Biochemist: A helix bearing a tryptophan lines the site on our target, a ubiquitin-like protease family domain protein from Bradyrhizobium.

The target reads: MHHPRPSPVPGAQIGPSATVASSSHRSGPVLGPTQWLGDEHIQWDYELLAQELQQNHPDLAARTRFVDPLIAQMLRSPFKEVAERALGWVRHDTADFLFLPVSDASDTDRHQRGSHWSLLLVDRRDRGRPVAYHYDSTQGYNDRPAAELAGRLDANLQQAPIRQQQNSYDCGVFVADGTRELVRRLAARRPDLNLNNLVISRQALRDRLGAGVGFN

The starting 68-residue minibinder reads: MTEEEREALARLRILLERAKKGDNPSEAFGEAFEFFMRLLKVAEEKGNMELLREAREIFEEIYFEKVN

Structure prediction before any mutation:
Amino acid sequence: MHHPRPSPVPGAQIGPSATVASSSHRSGPVLGPTQWLGDEHIQWDYELLAQELQQNHPDLAARTRFVDPLIAQMLRSPFKEVAERALGWVRHDTADFLFLPVSDASDTDRHQRGSHWSLLLVDRRDRGRPVAYHYDSTQGYNDRPAAELAGRLDANLQQAPIRQQQNSYDCGVFVADGTRELVRRLAARRPDLNLNNLVISRQALRDRLGAGVGFN
Amino acid sequence: MTEEEREALARLRILLERAKKGDNPSEAFGEAFEFFMRLLKVAEEKGNMELLREAREIFEEIYFEKVN
Repeated sequence: MHHPRPSPVPGAQIGPSATVASSSHRSGPVLGPTQWLGDEHIQWDYELLAQELQQNHPDLAARTRFVDPLIAQMLRSPFKEVAERALGWVRHDTADFLFLPVSDASDTDRHQRGSHWSLLLVDRRDRGRPVAYHYDSTQGYNDRPAAELAGRLDANLQQAPIRQQQNSYDCGVFVADGTRELVRRLAARRPDLNLNNLVISRQALRDRLGAGVGFN
Repeated sequence: MTEEEREALARLRILLERAKKGDNPSEAFGEAFEFFMRLLKVAEEKGNMELLREAREIFEEIYFEKVN
């Protein structure tokens, strides 16, 4: 945790770094009821999931990587130096399972933040024959960025079944909950990759993002 | 946040200023990437979500300075 404190004294003389039991809770990104998820929402939830997996299934956690959306974007970058840095990291990582958010955001223009999220699961237990499963809750929408990402990772791309979203704003929620369900199945040693019956909950995600982390 | 973690964030901010000025931008980006990946790992191991958020914000700015 970051450790909270009571309200500061007047002015800026006292920082908010007091011991208090709760201030780190307020650092999670806010998510509205129909807001499109940004990189920060997915990244925060991925870190929460990584911590949960480390706590409950440390051997699987060691073999599983939840990739930050920006790093996933770097892997697709048209700038070789950028892409090669991210690829170097991926190649040295020992994880068998990579969960990568796929965005249609511009690689170079921070003002073109994209309109859709999908999910790529890379299974590279056979390092000579990695497979990438693409889950897109708006079928076909992110086929191109997913293929670019799979190609950079030398993975054989397969389109995988997932429940189709019925609104314009939940695609990031499908990524978060799809990742969590696939992880749950890996932890339970059930190899079913079919997400046609995926249960999603924006409210559950909002609750996790709002939860504090200052346990002592 | 520990003093070491605060110093690491300060170093990322120095690298951001180098990137904005065009002062050895490839070296600045490479060093920032290595630092960011280390801070992600530390944040994951300690559950330090504030460190993760701050480091990511700084690195994202460095990234966009590099690609613009």

Structural biologist: Every structure here is a model of the two proteins together, and every outcome is predicted rather than measured.

Biochemist: Binder F64, in helix 3, rests against target R110 and R113. Is F64→K tighter or looser?

Structural biologist: Neither; predicted affinity matches the start. Lysine finds no steady partner, suggesting that this packing is dispensable.

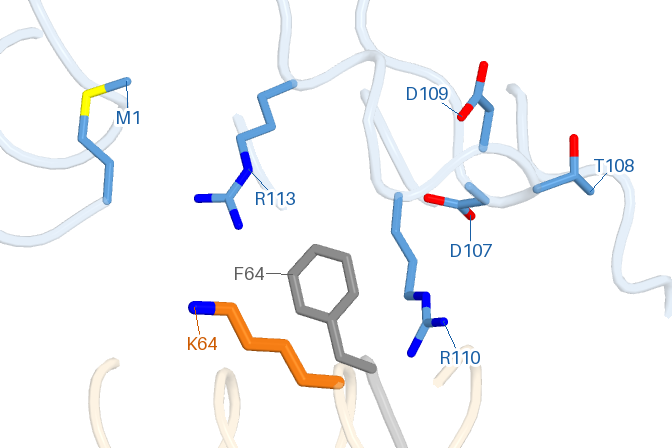
F64→K near target R110 and R113, with the old side chain gray, the new orange and target residues blue. Only one of the repeated predictions is pictured each time, with dashes for its possible hydrogen bonds; the description keeps to bonds found in a majority of the models.

Biochemist: Binder E60, in helix 3, touches target L70 near the like-charged D39. Is binding better after E60→D?

Structural biologist: No, it's predicted to be worse. Aspartate only grazes L70, so it may sacrifice packing while keeping the repulsive charge.

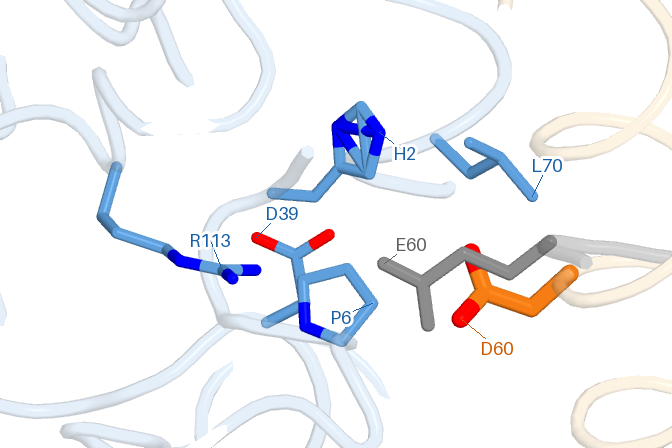
E60→D with target D39, L70 and R113.

Biochemist: Binder R53, also in helix 3, lies against target W44. What does R53→V do to binding strength?

Structural biologist: Computed strength is unaffected. Valine still meets W44, so the charge seems unnecessary.

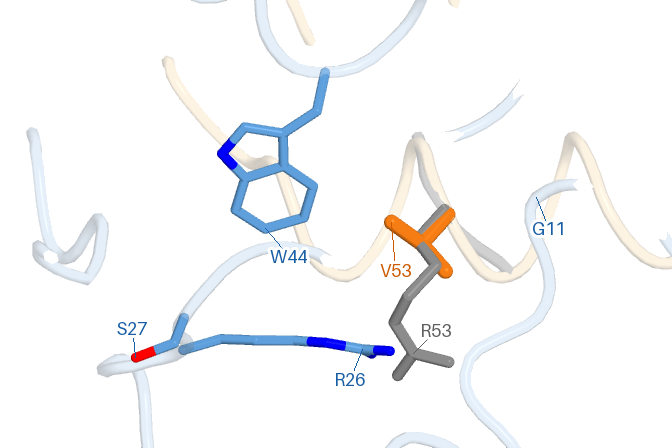
R53→V with target R26 and W44.

Biochemist: Binder R6, in helix 1, has no steady target contact. How does R6→K affect recognition?

Structural biologist: Modelled recognition looks essentially the same. Lysine keeps the charge and likewise has no lasting partner.

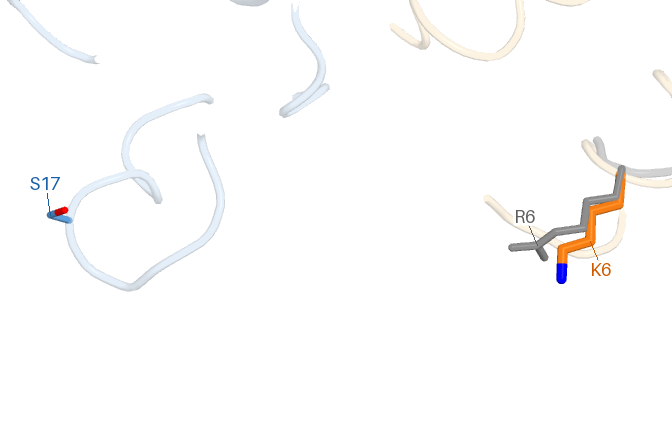
R6→K with target S17.

Biochemist: Binder A43, in helix 2, brushes target E47 and Q51. Tighter or looser with A43→H?

Structural biologist: Neither, by prediction. Histidine hydrogen-bonds to both and leans on E47, but those bonds may merely replace bonds to water.

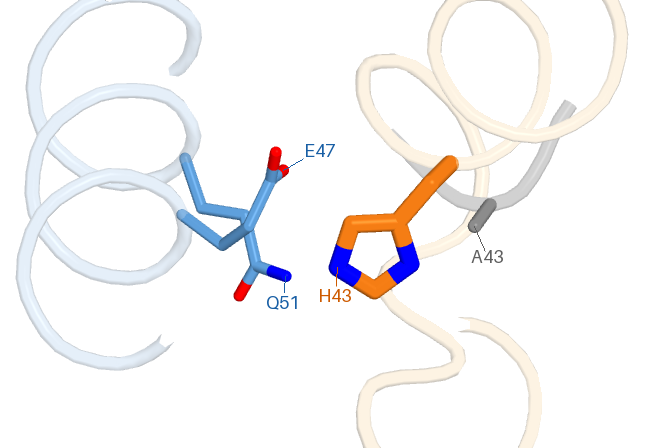
A43→H with target E47 and Q51.

Biochemist: Binder Y63, in helix 3, nestles against target L70, M74 and V82 and hydrogen-bonds to the D107 backbone. Does Y63→W improve binding?

Structural biologist: No, predicted binding is far worse, and the binder cannot be placed reliably. Perhaps the larger ring doesn't fit, and it also lacks tyrosine's hydroxyl.

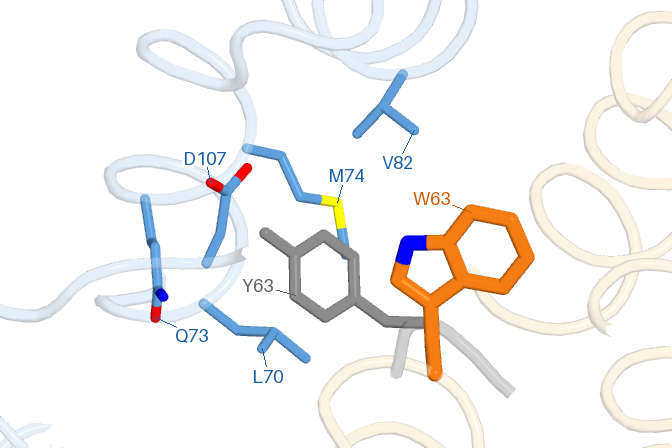
Y63→W with target L70, M74, V82 and D107.

Biochemist: Binder V67, in the tail, touches target F79 and T108. What is the impact of V67→L?

Structural biologist: Predicted binding strength decreases. Leucine keeps F79 but loses T108, and binder Y63 loses its bond to the target backbone. The extra bulk may nudge nearby contacts apart.

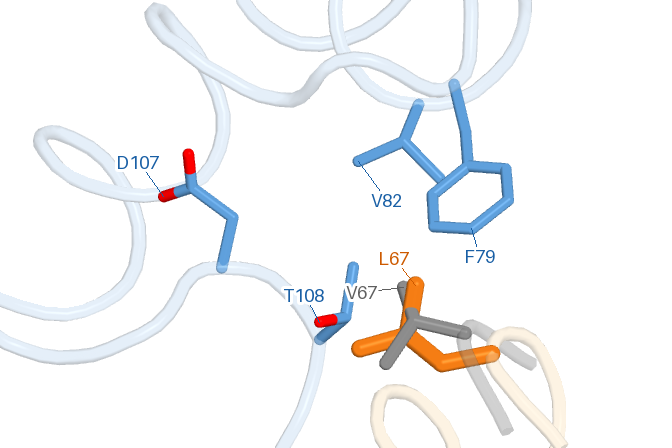
V67→L with target F79 and T108.

Biochemist: Back at binder F64, beside target R110 and R113, how does F64→V affect recognition?

Structural biologist: It looks much the same in the prediction. Valine, like lysine, makes no steady contact, again suggesting that the ring contributes little.

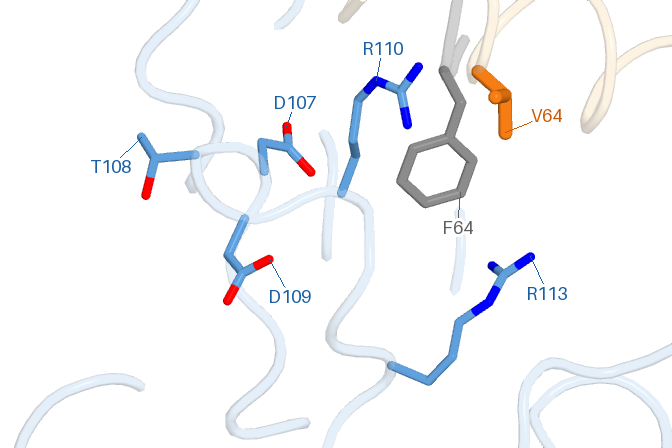
F64→V with target R110 and R113.

Biochemist: Binder F59, in helix 3, sits on target L70 and M74. Is F59→D tighter or looser?

Structural biologist: Far looser by prediction, with no trustworthy arrangement of the complex. Aspartate probably removes hydrophobic packing and puts a charge where shedding water is costly.

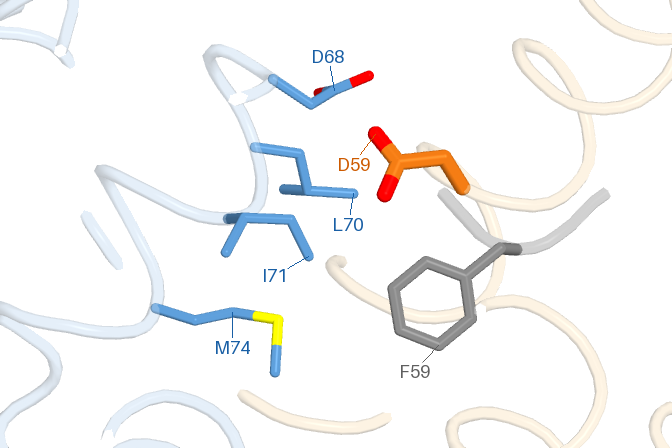
F59→D laid onto the earlier design's pose, with target D68, L70, I71 and M74.

Biochemist: Binder N48, in the loop between helices 2 and 3, has no steady target partner. Is binding better after N48→S?

Structural biologist: Better, yes, as predicted, making this the best design so far. Serine only skims target T19, but the binder shifts. Its P25 and S26 meet target F79, and S26 bonds to the target K80 backbone, while binder F29 leaves target M74 and V82. An altered loop shape may be responsible; serine's own contact explains little.

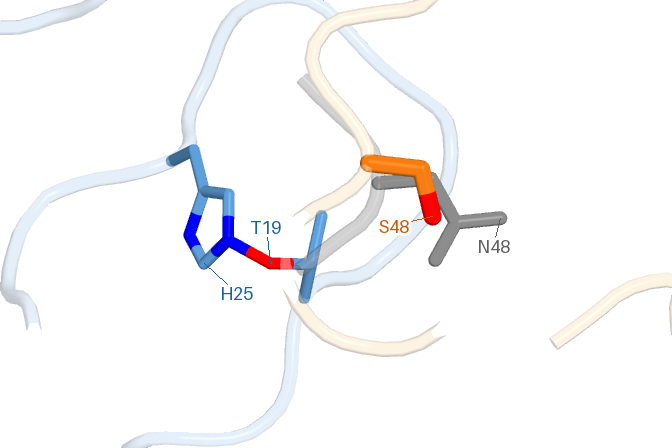
N48→S with target T19 and H25, the old binder laid onto the new pose.

Biochemist: With S48 kept, binder P25 in helix 2 touches target F79. What does P25→Q do to binding strength?

Structural biologist: Computed strength increases, so this edit is kept too. Glutamine still meets F79, and another shift brings binder M37 and L40 onto target P10, though some tail contacts go. Removing proline's constraint may let the helix settle differently.

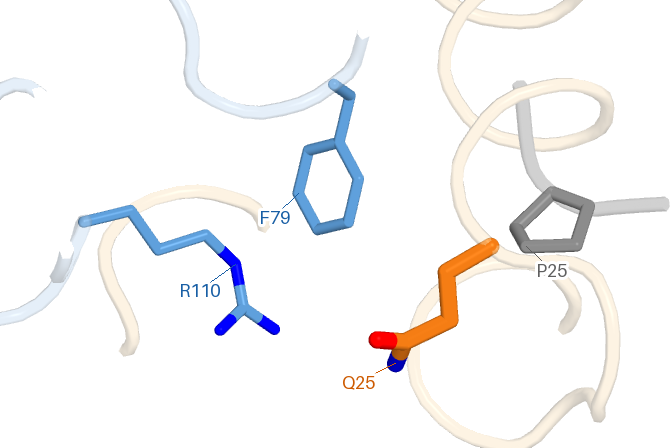
P25→Q with target F79 and R110.

Biochemist: In that design, binder F29 in helix 2 lies against target F79 and R110. How does F29→D affect recognition?

Structural biologist: Predicted recognition suffers greatly, and no dependable pose emerges. Although aspartate could pair with arginine, it probably cannot replace the ring's broad packing surface.

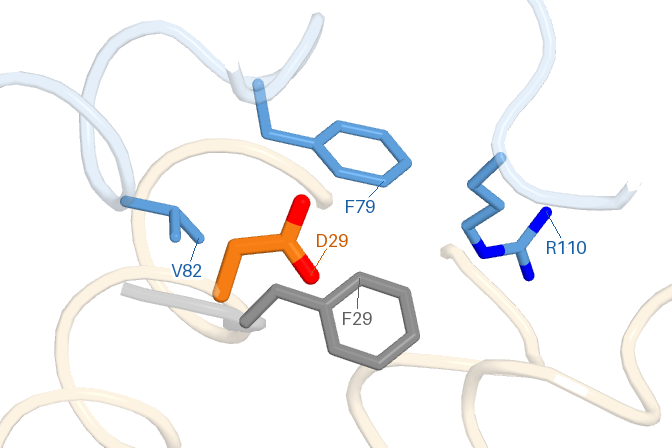
F29→D laid onto the earlier design's pose, with target F79, V82 and R110.

Biochemist: Binder R53 now sits near the like-charged target R26. Against the best design so far, is R53→Y tighter or looser?

Structural biologist: Neither; expected affinity is about equal, and arginine stays. Tyrosine meets target E40 and W44, but binder F36 and F59 lose target L70, so gains and losses may cancel.

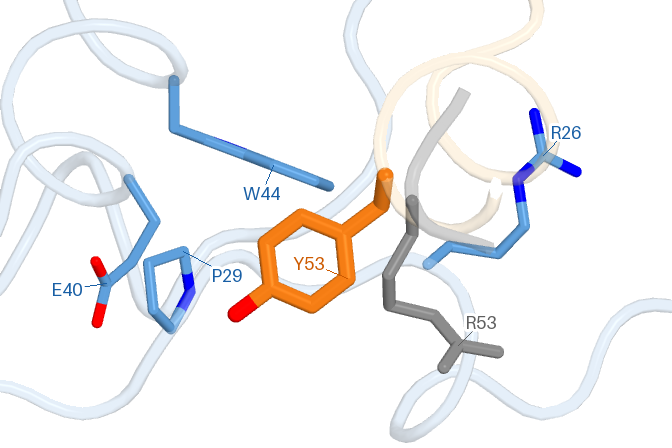
R53→Y with target R26, E40 and W44.

Biochemist: Binder E60 still touches target L70, now near both D39 and E40. Is binding better after E60→N?

Structural biologist: Not better; the prediction is about unchanged, so glutamate stays. Asparagine keeps L70 and hydrogen-bonds to target D39 and R113, but the binder shifts and loses packing against target P10. As asparagine is about aspartate's size, shortening seems tolerable when the charge goes too.

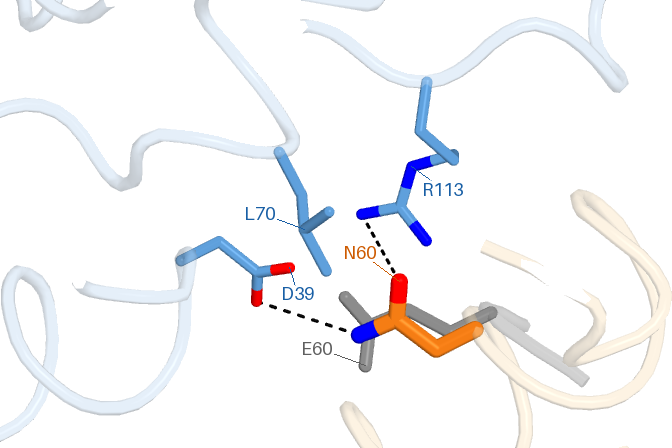
E60→N with target D39, L70 and R113.

Biochemist: Binder E44, in helix 2, rests on target Q13. What is the impact of E44→N?

Structural biologist: Predicted binding strength falls sharply. Asparagine meets target E47 instead, and the pose moves: binder Q25 loses target F79, and binder E34 loses its packing against target R85 and hydrogen bond to W89. Those distant losses may explain the drop.

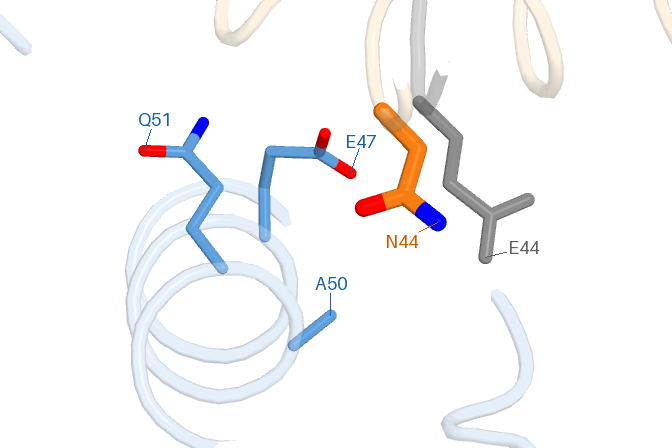
E44→N with target E47, A50 and Q51, the old binder laid onto the new pose.

Biochemist: Which design is best overall?

Structural biologist: The one carrying N48→S and P25→Q. It is predicted to bind far better than the start, with a confidently modelled interface.

It reads: MTEEEREALARLRILLERAKKGDNQSEAFGEAFEFFMRLLKVAEEKGSMELLREAREIFEEIYFEKVN

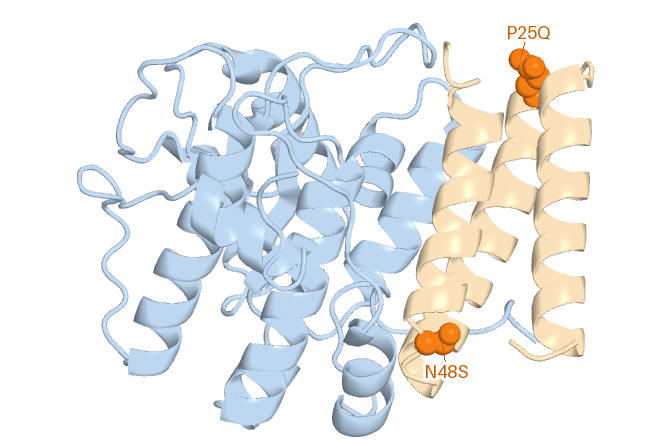
The final complex, target pale blue and binder pale orange, with the side chains from P25→Q and N48→S as orange spheres.

Biochemist: So what does this target want from a binder?

Structural biologist: The predictions favor an aromatic core: binder F29 against target F79 and R110, binder F59 against target L70 and M74, and binder Y63 against target M74, F79 and R110, with a hydrogen bond to S77. Binder F33 and M37 extend the hydrophobic surface, while binder E34, R56 and E65 form salt bridges with target R85, D68 and R110 respectively, though no edit tests these.

On the binder, they also favor serine at 48, glutamine at 25 and glutamate at 44, apparently through the overall pose. Positions 6, 43, 53 and 64 tolerate the replacements tried, and extra hydrogen bonds don't guarantee a gain. They disfavor aspartate at 29, 59 or 60, asparagine at 44, and the added bulk of tryptophan at 63 or leucine at 67.